# Exploring mutations in a minibinder for a SulP sulfate permease

The target is a SulP family sulfate permease from Pseudomonadota, possibly a single domain of it.

Target sequence: MISESAVAGFRKGGLSAERSEALALPHWNDEDWTQLFRFTTTRKIAAGDALIRRGEPDRTLYFVLQGGLEVITHSEDGLTMGRAALVGPGSALGELAFFDGGPRSASAWAVDDCQVAAMTPDLYSAFEHSAPSLARELLFALGRILAIRLRKSNKKFGV

Starting binder sequence: MRKSVLRRGGVRVPAGSIRRIRVPEDGSTLIFLYLPDGESLYVRITRPPDARTERRLDRLLRRLIRLARRGVPPRELRRFLREARRIFRRR

Predicted starting complex, target first:
Amino acid sequence: MISESAVAGFRKGGLSAERSEALALPHWNDEDWTQLFRFTTTRKIAAGDALIRRGEPDRTLYFVLQGGLEVITHSEDGLTMGRAALVGPGSALGELAFFDGGPRSASAWAVDDCQVAAMTPDLYSAFEHSAPSLARELLFALGRILAIRLRKSNKKFGV
Amino acid sequence: MRKSVLRRGGVRVPAGSIRRIRVPEDGSTLIFLYLPDGESLYVRITRPPDARTERRLDRLLRRLIRLARRGVPPRELRRFLREARRIFRRR
Repeated sequence: MISESAVAGFRKGGLSAERSEALALPHWNDEDWTQLFRFTTTRKIAAGDALIRRGEPDRTLYFVLQGGLEVITHSEDGLTMGRAALVGPGSALGELAFFDGGPRSASAWAVDDCQVAAMTPDLYSAFEHSAPSLARELLFALGRILAIRLRKSNKKFGV
Repeated sequence: MRKSVLRRGGVRVPAGSIRRIRVPEDGSTLIFLYLPDGESLYVRITRPPDARTERRLDRLLRRLIRLARRGVPPRELRRFLREARRIFRRR
């Protein structure tokens, strides 16, 4: 069960991130957020552990409650370098596989001790049946995150 | 003197800092570098093939960590990355 303070931390993290990849639902009140998080399970991730590993068949959507995770895409041995995306409280991870059912396209590594709320496709379906208007708004907000992340991935790394 | 603090996705990180993660499954190391302009980079280094390469990499990493504690200028970070690439390219 997710605590009141964890929900507040999620919302506060989202409000502090302008033009960010935060899950933007500014019209949701405390009850709306509580209803969303009833359809999640919490997980703790120790610093240094992976939440998401590229290539794995997992469709779980994660909401970051506490801590930070770095998102990277890599597939080659030796030395690789690229742009990382630091994701913190108020945002979501794993939206691409959640939407398209494909294997994980990136890895997400905890750089601090983290806490996340996990929503499987089955939990999303239960949420949708319970609160269809909120579920629709959630999907649009996730689409916004996907769009922002897509635009960032098209920028070249200039080293 | 006050360190620069970068905000990125609601998480605060000092500019010029480094985070290092050891990956147990394959022995690789992930290094995250936080640049003063608000961008972050990663470097992934697979397990070195021999002890000589490992010692060279270790010396470079120790130098980078020392510089990063003081807020290393982007020029020095780029120099480090060029040297690290040379170590692996010759392989």

Every structure and outcome here comes from computation, so gains and losses reflect predicted interfaces rather than measured affinities.

## Round 1: R7L and F32Y

Problem: Binder R7, in strand 1, grazes target S16, while binder F32, in strand 3, rests against target E70, I72 and A84. What happens with leucine at 7 and tyrosine at 32?

Solution: The pair is predicted to impair binding and is dropped. The binder can no longer be placed reliably. The added hydroxyl may fit poorly near target I72, but either mutation could be responsible.

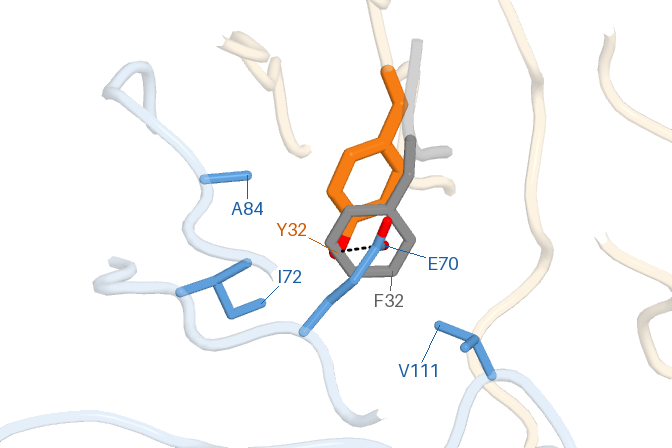
F32Y beside target E70, I72, A84 and V111, with the old side chain gray, the new one orange and target residues blue. In every panel, a dashed line is a polar contact in that particular model; the description keeps to bonds found in a majority of the models.

## Round 2: Y42F

Problem: Binder Y42, in strand 4, lies against target I72, H74 and M81 through A84, and hydrogen-bonds to the backbone of target T73. Does removing its hydroxyl matter?

Solution: The mutation is predicted to be harmless, and the starting design stays. Phenylalanine loses target T73 and H74 but adds T80 and keeps the backbone bond to G82. The ring probably matters more than the hydroxyl.

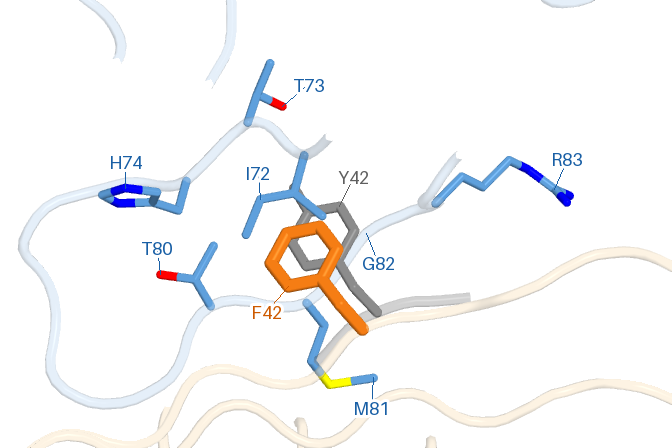
Y42F with target I72, T73, H74 and T80 through R83.

## Round 3: T46S and P74D

Problem: Binder loop residue T46 hydrogen-bonds to target G78 through both backbone and side chain. Binder P74, in helix 2, has no lasting target contact. How do serine and aspartate fare?

Solution: Together they bring a predicted gain, and both are carried forward. S46 keeps the backbone bond but loses the side-chain bond, and D74 has no steady partner. Elsewhere, binder S40 gains a hydrogen bond to target E70. Neither mutation can be credited alone.

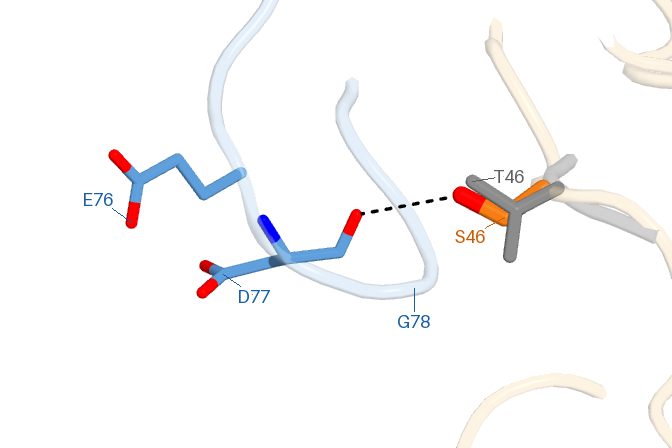
T46S near target E76, D77 and G78.

## Round 4: F32M

Problem: In the best design so far, binder F32 touches target E70, I72, A84 and V111. Can methionine do the same job?

Solution: The result is a predicted loss, so F32 stays. No dependable binding arrangement emerges. A flexible chain may cover this patch less well than a flat, wholly nonpolar ring.

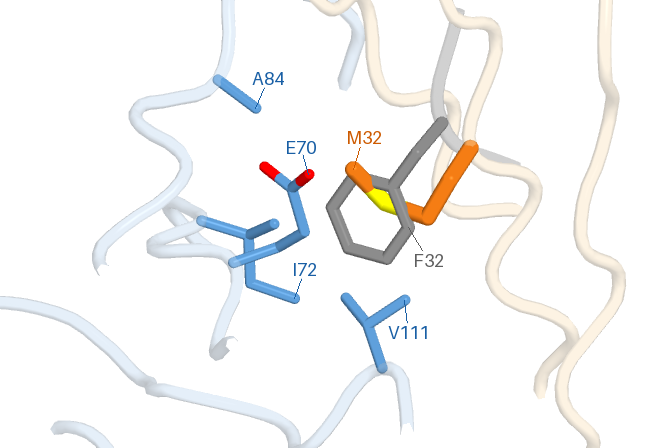
F32M with target E70, I72, A84 and V111.

## Round 5: Y42F

Problem: Binder Y42 now contacts target I72 and T80 through A84, still bonding to the T73 backbone. What does phenylalanine do with binder S46 and D74 present?

Solution: Predicted binding is about unchanged, and tyrosine is retained. The bond to target T73 disappears while the packing survives, again suggesting that the hydroxyl adds little.

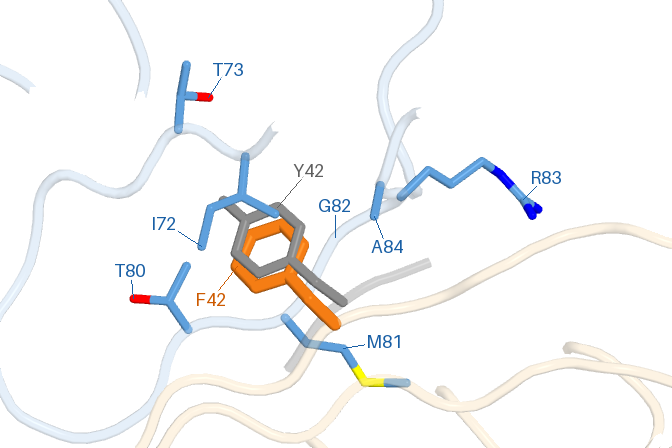
Y42F beside target I72, T73 and T80 through A84.

## Round 6: V23Q

Problem: Binder V23, in strand 2, leans on target W109. What follows when this small hydrophobic residue becomes a longer, polar glutamine?

Solution: V23Q is predicted to be harmful and is set aside. Glutamine still touches target W109 but finds no hydrogen-bond partner on the target in this model. Its amide may lose access to water without compensation.

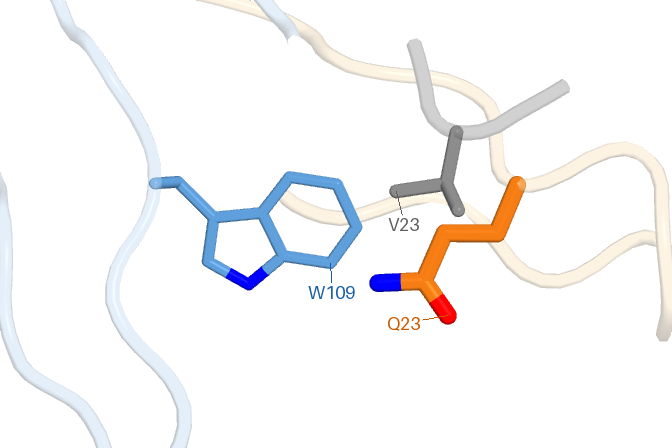
V23Q next to target W109.

## Round 7: I21M

Problem: Binder I21, also in strand 2, meets target G48 and W109. How does unbranched methionine compare?

Solution: It gives a predicted loss, and I21 remains. Methionine keeps both contacts and even reaches target V111, so the contacts do not explain the result. Isoleucine's branched shape, which suits strands, may hold this segment steadier.

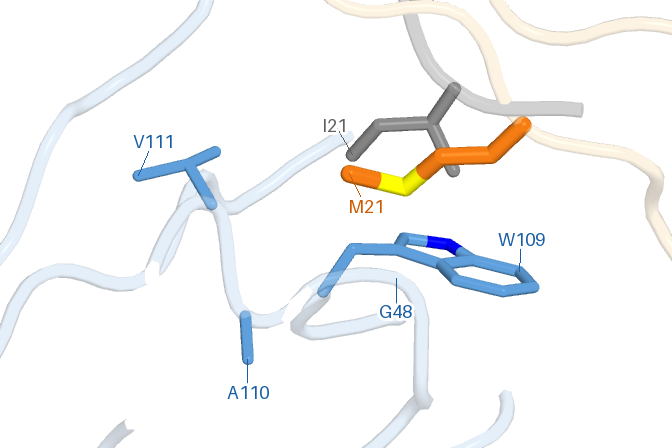
I21M among target G48, W109, A110 and V111.

## Round 8: Y42Q

Problem: The ring of binder Y42 spans target I72 and T80 through A84. Can glutamine, which forms hydrogen bonds but has no ring, replace it?

Solution: The predicted loss is large, and the mutation is discarded. The model settles on no reliable complex. Glutamine probably cannot supply the broad surface that tyrosine and phenylalanine share.

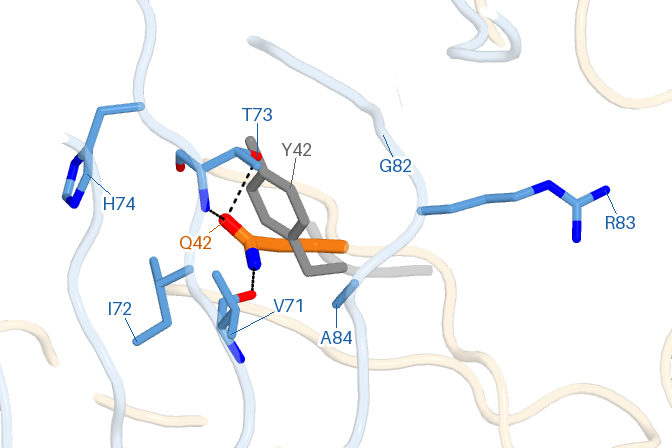
Y42Q with target V71 through H74 and G82 through A84.

## Round 9: R44Y

Problem: Binder R44, in strand 4, lies against target H74 and pairs its backbone with target T80. What comes of trading its positive charge for an aromatic ring?

Solution: R44Y is predicted to improve binding greatly and joins the best design so far. Tyrosine keeps both interactions, and its ring may suit the histidine better than a flexible, charged chain does. Changes farther away may also contribute: binder V11 reaches target V111, the binder R12 backbone bonds to target D112, and binder R89 forms a salt bridge with target D77.

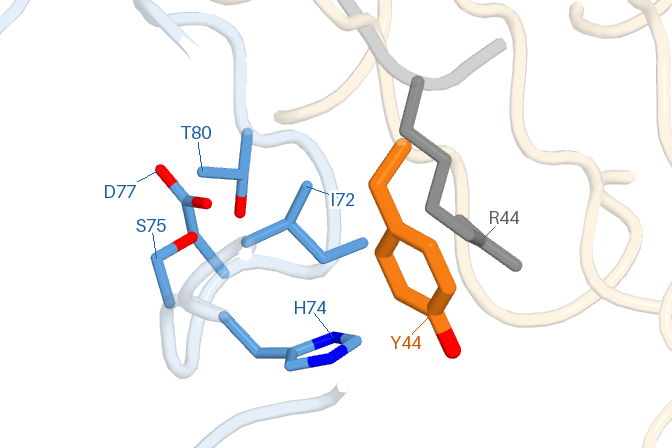
R44Y near target I72, H74, S75, D77 and T80.

## Round 10: L81Q

Problem: Binder L81, in helix 2, makes hydrophobic contact with target M81. What does a polar glutamine do here?

Solution: It is predicted to be helpful and is kept. Glutamine preserves the contact and adds a hydrogen bond to the backbone of target M81, which plausibly repays the cost of bringing an amide into the interface. Meanwhile, binder E39 switches its salt bridge from target R83 to target R19.

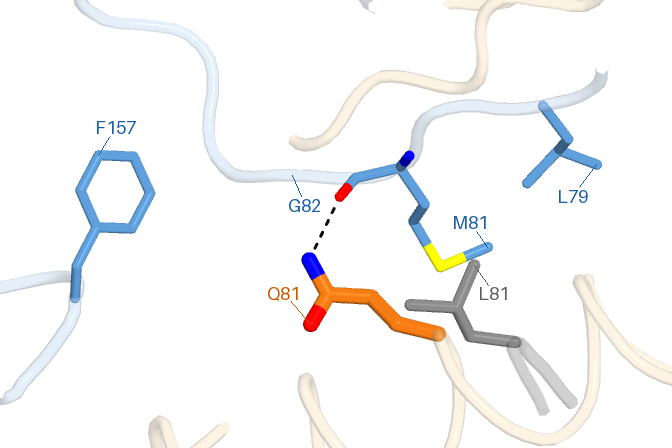
L81Q beside target L79, M81, G82 and F157.

## Round 11: V23Q

Problem: Binder V23 still rests on target W109. How does glutamine fare now that the binder carries Y44 and Q81?

Solution: This time it is predicted to be harmless, though with no gain it is not adopted. Q23 touches target W109 and also hydrogen-bonds to target R53. That partner, absent in round 6, may offset the cost of the polar group.

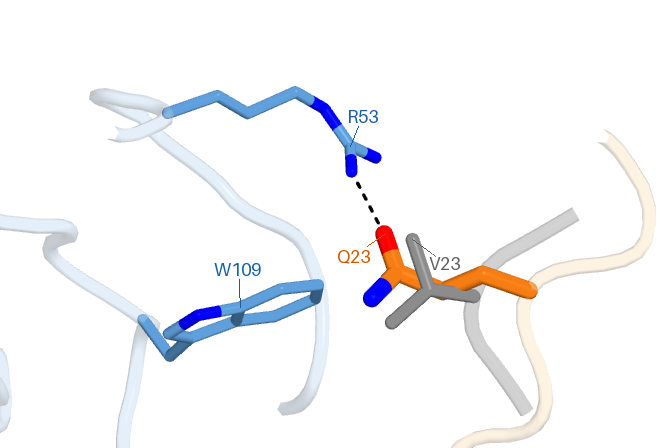
V23Q with target R53 and W109.

## Round 12: L64I

Problem: Binder L64, in helix 1, makes no persistent contact with the target. Does swapping it for its isomer, isoleucine, change anything?

Solution: There is a predicted gain, and I64 is carried forward. It only brushes target M81, but binder F80 now meets that methionine, and binder I21 regains target G48. The benefit may be indirect, through repacking of the binder's helices.

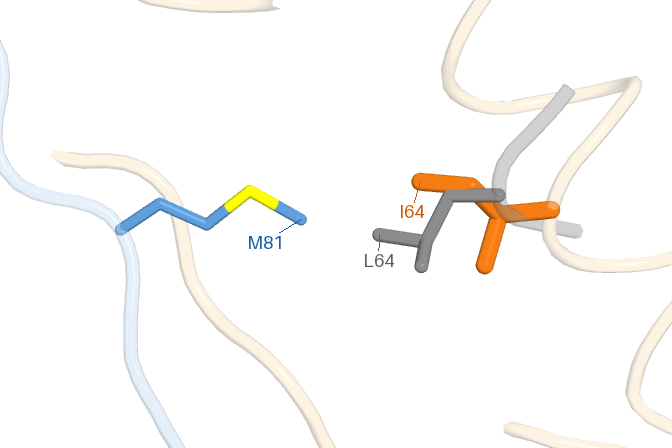
L64I near target M81.

## Round 13: L41N

Problem: Binder L41, in strand 4, lies along target R83. What happens with asparagine, which is similar in size but polar?

Solution: L41N is predicted to impair binding severely, so leucine stays. Asparagine only skims target G82, R83 and A84, and binder V11 and R12 lose their hold on target V111 and D112. Leucine probably gives better cover to the arginine's hydrocarbon stem and better support to the strand.

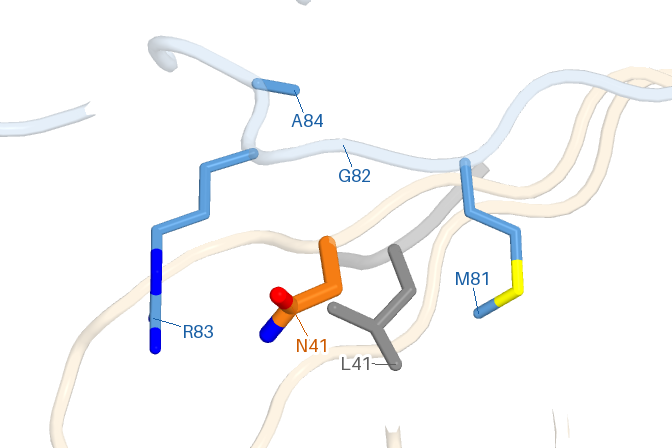
L41N alongside target M81 through A84.

## Round 14: Y42I

Problem: Binder Y42 now touches target I72, T73, T80 and G82 through A84. Is a hydrophobic, strand-friendly isoleucine a suitable substitute?

Solution: A large predicted loss leaves Y42 in place. Isoleucine keeps the backbone bond to target G82, but its packing shrinks to I72 and A84. Taken with phenylalanine and glutamine, this suggests that the site needs the reach of an aromatic ring.

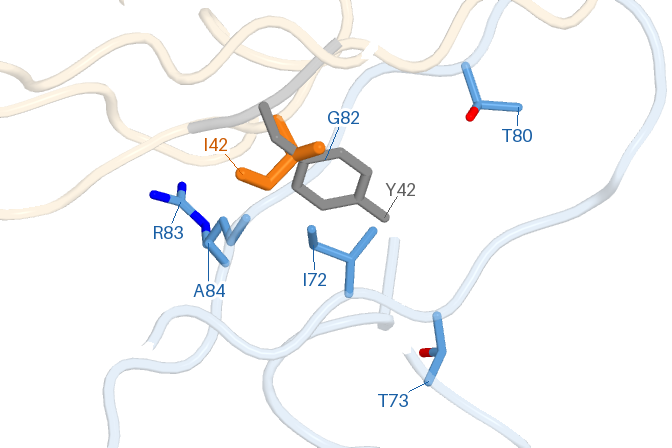
Y42I with target I72, T73, T80 and G82 through A84.

## Round 15: L77Y

Problem: Binder L77, in helix 2, sits against target R83. What is the effect of a larger tyrosine, able to form hydrogen bonds?

Solution: It is predicted to be very harmful and is not kept. Tyrosine contacts target M81 and G82 and bonds to their backbones. However, target R83 loses its contact with this position, its hydrogen bond with binder V72 and its salt bridge with binder D74. The bulky ring probably disrupts more than its new bonds repay.

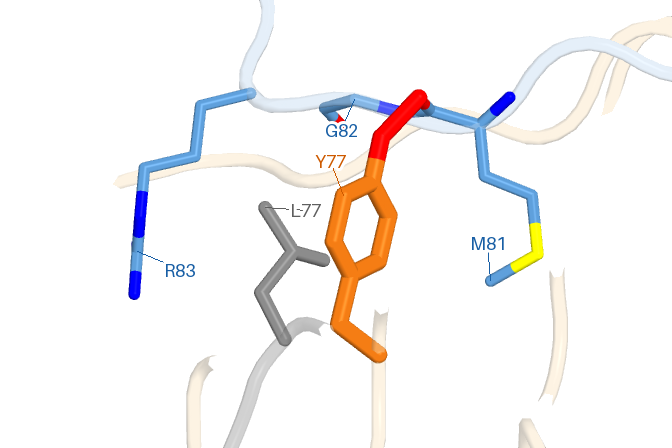
L77Y beside target M81, G82 and R83.

## The final design

The overall best design comes from round 12 and carries R44Y, T46S, L64I, P74D and L81Q. It shows a large predicted gain over the start, with a confidently modelled interface.

Final binder sequence: MRKSVLRRGGVRVPAGSIRRIRVPEDGSTLIFLYLPDGESLYVYISRPPDARTERRLDRLLRRIIRLARRGVPDRELRRFQREARRIFRRR

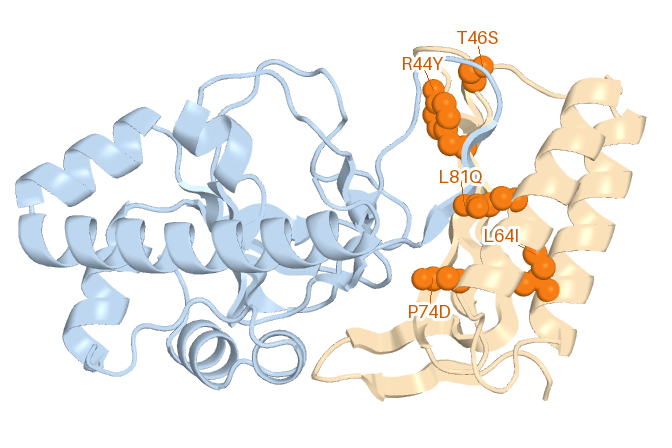
The whole final complex, with the target pale blue, the binder pale orange and side chains that differ from the start as orange spheres.

## What this target wants from a binder

The predictions favor a binder whose residues 40 to 46 pair backbone to backbone with target G78 through A84. Along this stretch they prefer leucine at 41, an aromatic ring at 42, with the hydroxyl apparently optional, and tyrosine at 44 against target H74.

On the neighboring strands, they favor binder F32 over target E70 and I72, and branched, hydrophobic binder I21 and V23 against target W109. In the helices, they favor binder Q81 bonding to the target M81 backbone, isoleucine at 64, and leucine at 77, where binder V72 and D74 also engage target R83.

The largest predicted losses argue against removing the ring at binder position 42, placing asparagine at 41 or placing tyrosine at 77. Methionine at 21 or 32 is also disfavored. Glutamine seems acceptable at a hydrophobic contact when it keeps the packing and finds a hydrogen-bond partner.